# Editing a minibinder against a putative acetyltransferase

The target is a putative acetyltransferase from Paracoccaceae, possibly one domain of the full protein. Its binding site runs from a helix through a proline-rich stretch to the start of another helix.

Target sequence: MTNAPDQFDISIGNPLSSELDLLFERHVVAMHADTPPESIHMMPRETLVSPEITFFVMRRGPKPVAMGALKRLDPSHGELKSMHVLSELRGQGLSRRLLDHMVAHARAQGLRRLSLETGAQPSFQAARGLYQRAGFAECPPFANYRLDPNSVYMTLML

Starting binder, 64 residues with two helices: QDEDDDESDYFDADDDDDDLYAIKILIRILIRMLKNGDTSSKTFRRLLRNLIRIIRRYFRRRRR

Backbone model:
């Protein structure tokens, strides 16, 4: 065990905990700043307590710094949603650590495929790059998604 | 669910709850930006634009 302030830990958390307010606010701003509302597929915070959702929080010591949700679409297929890392902590590989943790969890739960929707706009290029480097590939819209010029759909076989 | 984009006349109560959630949180954020004097930013204008569009969509659905 090293110093707690320098350690990042990932655990399942309660999406309704007020300590996550900053993360949820930052995620809302990021989505609405560059995407028309018709193209936004953000789940309301209170729906993240549903039985099909596993919600992950990354903490630096006691402080939440990143979050992500895994939504089970069916027995073999999961969707990554609500992914966000505080911008002031970028450049430390935290997005990739969180993603790898969630992929490992999905595999352990018997999922065979993970999919996601992210923005097509330049402001989302870092996110698309992250998923590509992690092995996700572009795919057609999945579940009830439709083609949208503001959306890229990506998938990873587990 | 965020993934329901079927365009039917059927009124989905979950779509209303999703819009109301977005309206509430956008208003809170915009008020905070106003208090901080952060109103000339591209982000402020885009959040406000999206709020107005969601409000219009919300009331359009209630009229059907």
């Amino acid at each position: 065990m090293t110093n707690a302030p320098d350690q990042f830990d990932i655990s399942i958390g309660n999406p309704l905990s007020s300590e996550l307010d900053l993360l949820f606010e930052r995620h809302v701003v990021a989505m609405h700043a560059d995407t028309p509302p018709e193209s936004i597929h953000m789940m309301p915070r209170e729906t993240l307590v549903s039985p099909e959702i596993t919600f992950f929080v990354m903490r630096r010591g006691p402080k939440p710094v990143a979050m992500g949700a895994l939504k089970r679409l069916d027995p073999s297929h999961g969707e990554l949603k609500s992914m966000h890392v505080l911008s002031e902590l970028r450049g430390q590989g935290l997005s990739r650590r969180l993603l790898d943790h969630m992929v490992a969890h999905a595999r352990a739960q018997g999922l065979r495929r993970l999919s996601l929707e992210t923005g097509a706009q330049p402001s989302f290029q870092a996110a698309r790059g992250l998923y590509q480097r992690a092995g996700f590939a572009e795919c057609p819209p999945f579940a009830n998604y439709r083609l949208d010029p503001n959306s890229v759909y990506m998938t990873l076989m587990l | 669910q965020d993934e329901d984009d079927d365009e039917s006349d059927y009124f989905d109560a979950d779509d209303d709850d999703d819009d109301l959630y977005a309206i509430k949180i956008l208003i809170r954020i915009l008020i905070r930006m106003l208090k901080n004097g952060d109103t000339s930013s591209k982000t402020f204008r885009r959040l406000l634009r999206n709020l107005i569009r969601i409000i219009r969509r919300y009331f359009r659905r209630r009229r059907r």

All structures and binding outcomes here are predictions, with no measurements behind them. Each mutant is made from the best design so far, the incumbent, and compared with it. Replacements always refer to the binder.

## D5Q/R32Y

What does D5Q/R32Y do to binding?

Prediction: It weakens binding greatly, and no reliable pose emerges. In the incumbent, loop residue D5 forms a salt bridge with target R146, and R32 in helix 1 forms another with target E25. Losing both charges may explain the result.

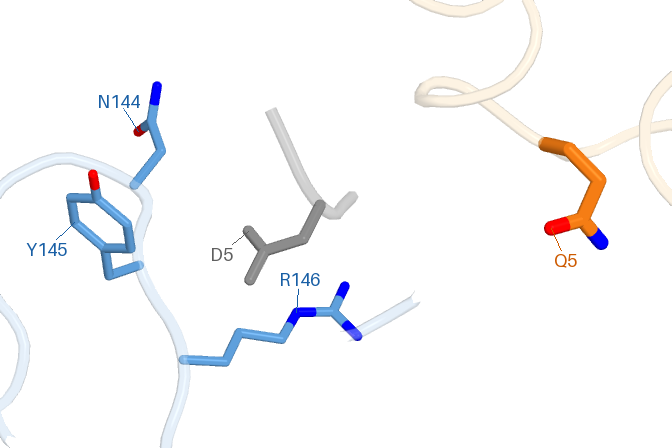
D5Q laid onto the incumbent's pose near target R146, with the old side chain gray, the new one orange and target residues blue. These views use one predicted model apiece and draw its polar contacts as dashes; the description keeps to bonds found in a majority of the models.

## N50K

How does N50K change affinity for the target?

Prediction: It probably lowers it sharply. From helix 2, N50 hydrogen-bonds to the target's H32 side chain and H32 and T35 backbone, and rests against P37. The mutant has no dependable pose, suggesting that lysine, long and only a donor, cannot replace this compact amide.

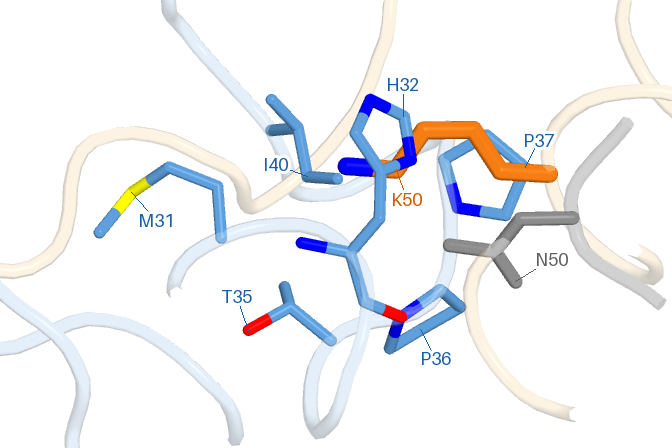
N50K laid onto the incumbent's pose near target H32, T35 and P37.

## D5E/R57M

Does D5E/R57M reduce binding?

Prediction: Yes, it reduces it. Glutamate keeps the charge of D5 but loses its hold on target R146. In helix 2, M57 lies against target E38, which arginine only grazed, yet offers it no opposite charge. Binder R46 also loses a hydrogen bond to the target's A33 backbone.

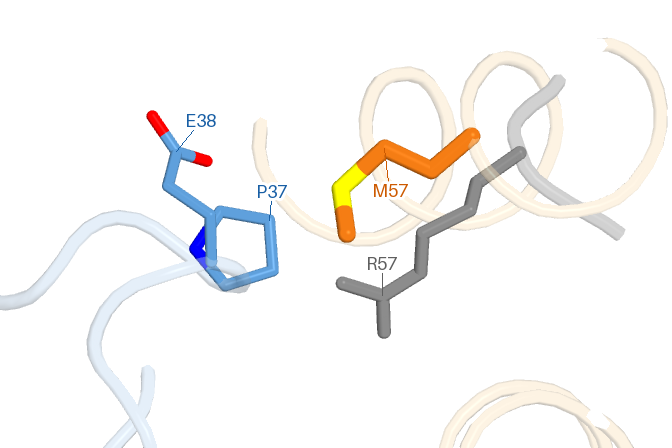
R57M beside target P37 and E38.

## D2E/I29L/I54H

Is D2E/I29L/I54H affinity-enhancing, affinity-reducing or neutral?

Prediction: Strongly affinity-reducing, with no credible pose. Loop residue D2 has no lasting contact, whereas I29 in helix 1 sits against target E25, V28 and V29, and I54 in helix 2 meets target P37. Either helical replacement could disturb the packing.

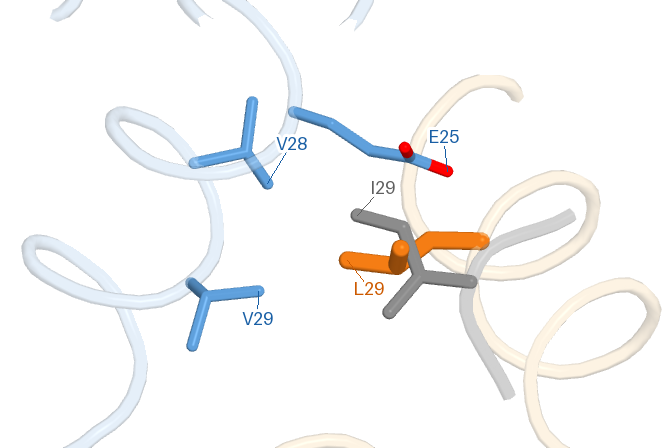
I29L beside target E25, V28 and V29.

## E3P/D18F/R32K

What does E3P/D18F/R32K do to binding?

Prediction: Nothing notable; binding holds steady, and the incumbent stays. Loop position 3 remains unengaged, F18 in helix 1 touches target P44 as aspartate did, and K32 preserves the salt bridge to target E25. Either positive side chain seems to serve there.

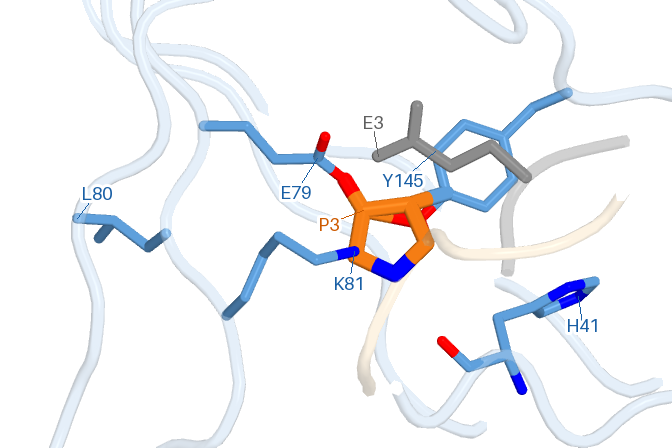
E3P, with the old binder laid onto the new pose, near target H41, E79 and Y145.

## D2P/I25L/I29L

How does D2P/I25L/I29L change affinity?

Prediction: It probably lowers it greatly, leaving the pose uncertain. Position 2 has no stable contact to lose, but I25 and I29 both meet target V28 from helix 1. Leucine branches farther from the backbone and may fit poorly. I29L has now appeared in two large losses, though never alone.

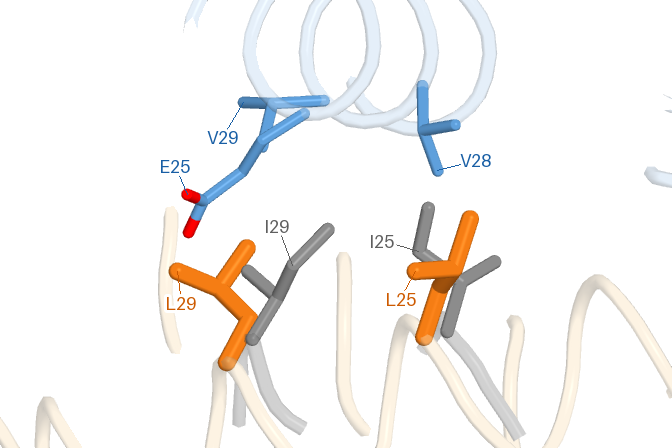
I25L and I29L beside target E25, V28 and V29.

## I25F/L47F

Does I25F/L47F reduce binding?

Prediction: Yes, severely, and no trustworthy pose remains. I25 contacts target V28, while L47 in helix 2 contacts target V29 and H32. One or both rigid rings may be too bulky to fit against the target helix.

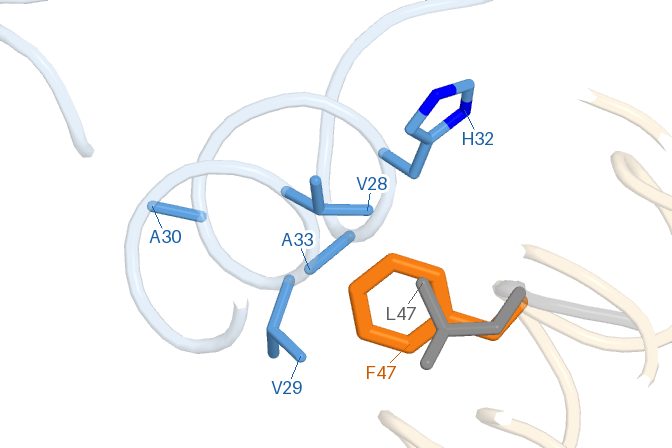
L47F laid onto the incumbent's pose near target V29, H32 and A33.

## I25M

How should I25M be classed: enhancing, reducing or neutral?

Prediction: Affinity-enhancing, and it becomes the incumbent. Methionine keeps the contact with target V28, and binder R57 now settles against target P37. A flexible, unbranched hydrophobic chain may adapt better to this surface, though the contacts say little about why.

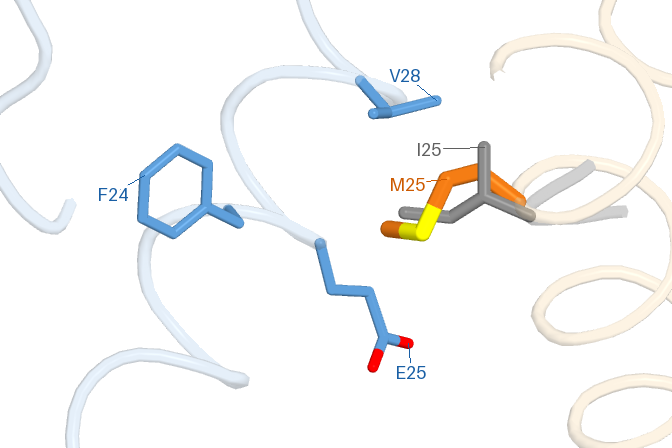
I25M beside target F24, E25 and V28.

## D18E/I54T

What does D18E/I54T do to binding?

Prediction: It strengthens binding, and both replacements carry forward. E18 still lies against target P44. The smaller T54 only brushes target H32 and P37, giving up isoleucine's firmer contact with the proline. These contacts do not explain the gain, and neither replacement can be credited separately.

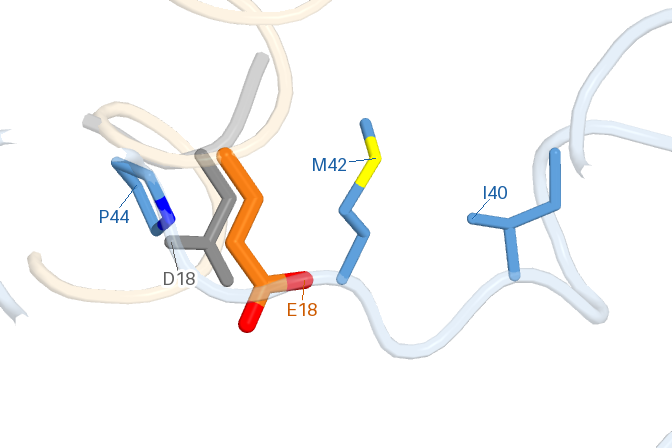
D18E beside target I40, M42 and P44.

## E18A/Y21F/L26P

How does E18A/Y21F/L26P change affinity?

Prediction: It probably lowers it steeply, with no convincing pose. All three positions lie in helix 1: E18 touches target P44, Y21 spans target M42, P44 and R45, and L26 meets target V28 and H32. Proline's tendency to break helices is a plausible cause, though the shortened side chain and lost hydroxyl may contribute.

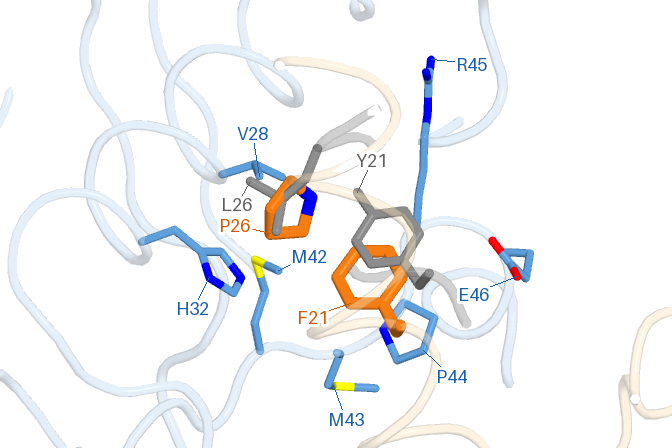
Y21F and L26P laid onto the incumbent's pose near target V28, H32, M42 and P44.

## F11G/N50Y

Does F11G/N50Y reduce binding?

Prediction: Yes, drastically, and the pose becomes unreliable. Loop residue F11 makes no persistent contact, so suspicion falls on N50Y. A large ring is unlikely to reproduce asparagine's close hydrogen bonds to target H32 and T35.

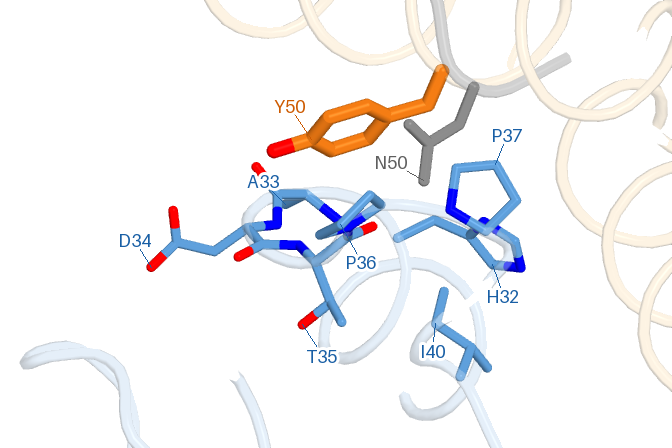
N50Y laid onto the incumbent's pose near target H32, T35 and P37.

## L47I

Is L47I enhancing, reducing or neutral?

Prediction: Affinity-reducing. Leucine reaches both V29 and H32 of the target, while isoleucine keeps only H32. The two are equal in size and similarly hydrophobic, so shape appears to matter here.

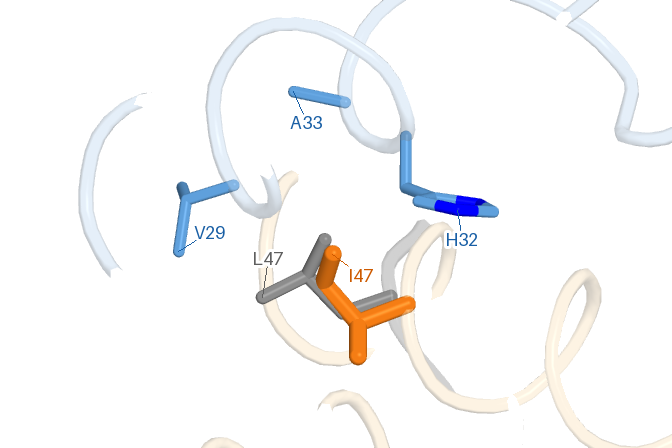
L47I beside target V29, H32 and A33.

## F11Q/D15R/A22S

What does F11Q/D15R/A22S do to binding?

Prediction: It strengthens binding, and this mutant takes over as incumbent. Position 11 stays unengaged. In helix 1, R15 hydrogen-bonds to the target's I40 backbone, where aspartate had no steady contact. S22 presses against target H32 and hydrogen-bonds to it, whereas alanine scarcely reached it. Binder R57 also gains contact with target E38. The new hydrogen bonds plausibly help, but neither is tested alone.

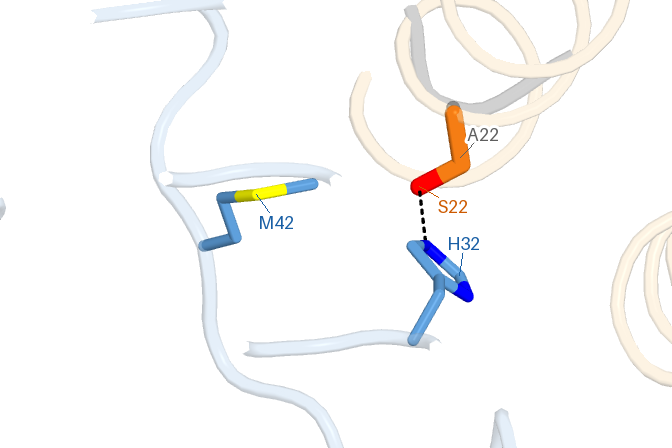
A22S beside target H32 and M42.

## Y21N/L26H

How does Y21N/L26H change affinity?

Prediction: It probably lowers it markedly, and no clear pose is found. Y21 covers target V28, M42, P44 and R45, and L26 adjoins target V28 and H32. A small amide and a polar ring likely sacrifice much of this hydrophobic packing.

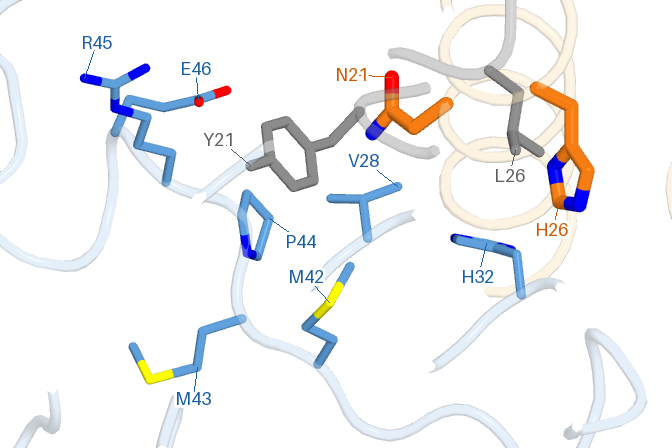
Y21N and L26H beside target V28, H32, M42 and P44.

## N50T

Does N50T reduce binding?

Prediction: Yes, greatly. Threonine still touches target H32 but loses all of asparagine's hydrogen bonds and its contact with target P37. Binder S22 and L47 also stop packing against that histidine. New contacts from binder R15 and E18 to target H41, and from binder R46 to target A33, do not compensate. Taken with the lysine and tyrosine mutants, this suggests the site needs the amide's particular geometry.

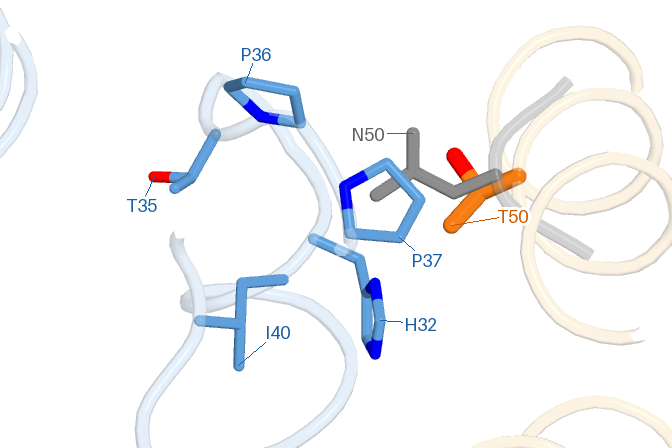
N50T beside target H32, T35 and P37.

## D17A/L20A

Is D17A/L20A enhancing, reducing or neutral?

Prediction: Neutral, so the incumbent stays. In helix 1, position 17 only skims target P44 before and after, and position 20 has no regular partner. Trimming them apparently removes little from the interface.

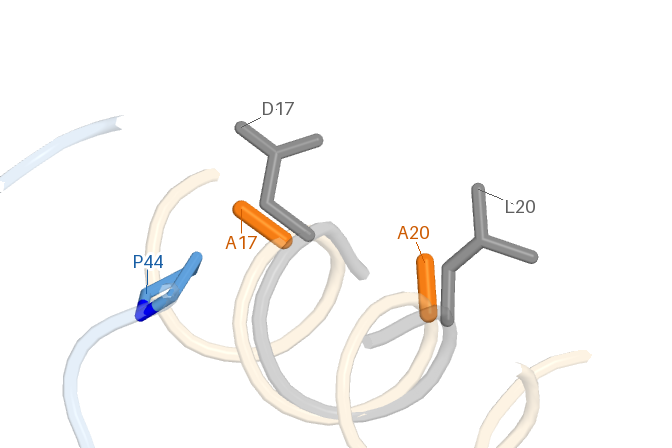
D17A and L20A near target P44.

## I29M/L47E

What does I29M/L47E do to binding?

Prediction: It weakens binding greatly, leaving no reliable pose. Both I29 and L47 contact target V29. Glutamate would put a charge against this nonpolar surface, a likely penalty, and methionine may not match isoleucine's fit against target E25, V28 and V29.

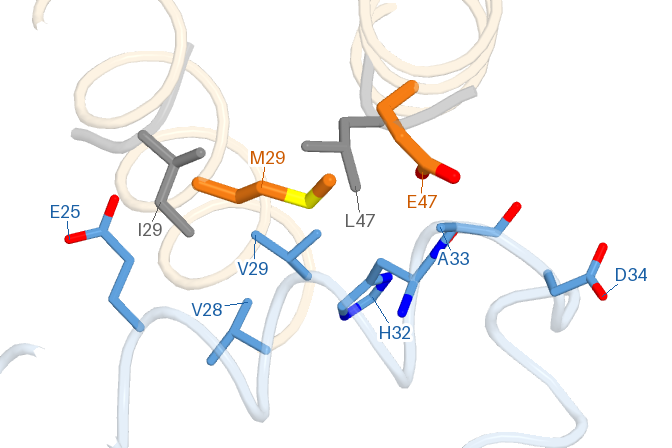
I29M and L47E laid onto the incumbent's pose near target E25, V28, V29 and H32.

## What this target wants from a binder

The best design carries F11Q/D15R/D18E/A22S/I25M/I54T. It is predicted to bind far better than the starting design, with a confidently modelled interface.

Final sequence: QDEDDDESDYQDADRDDEDLYSIKMLIRILIRMLKNGDTSSKTFRRLLRNLIRTIRRYFRRRRR

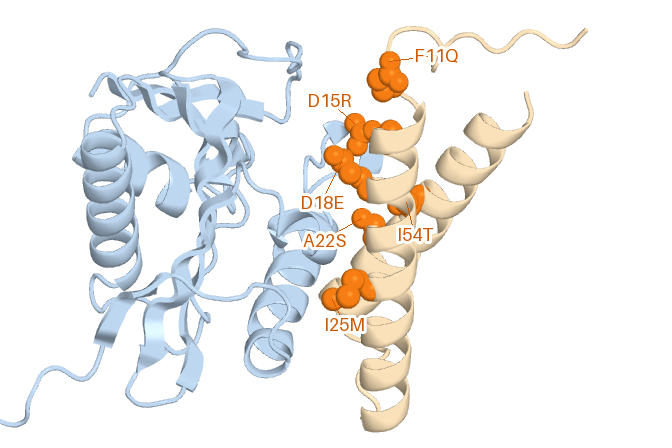
The final complex, with the target pale blue, the binder pale orange and side chains that differ from the start as orange spheres.

The predictions favor asparagine at binder position 50, hydrogen-bonded to target H32 and T35. Around target V28, V29 and H32 they favor closely fitted hydrophobic side chains: binder M25, L26, I29 and L47. Binder Y21 extends this packing to target M42 and P44. The evidence is most direct for N50, L47 and M25, where single replacements isolate the effect.

Polar contacts complete the modelled interface. Binder R32, R46 and R53 form salt bridges with target E25, D34 and E38, respectively, and lysine appears acceptable at position 32. Binder S22 hydrogen-bonds to target H32, and binder R15 to the target's I40 backbone. Binder E18 rests on target P44, and binder R57 on target P37 and E38. Binder positions 3, 17 and 20 seem tolerant.

The predictions argue against replacing binder N50 or reshaping L47. Less directly, they also disfavor changing I29, putting proline within helix 1, and introducing bulky rings or polar groups into the hydrophobic patch.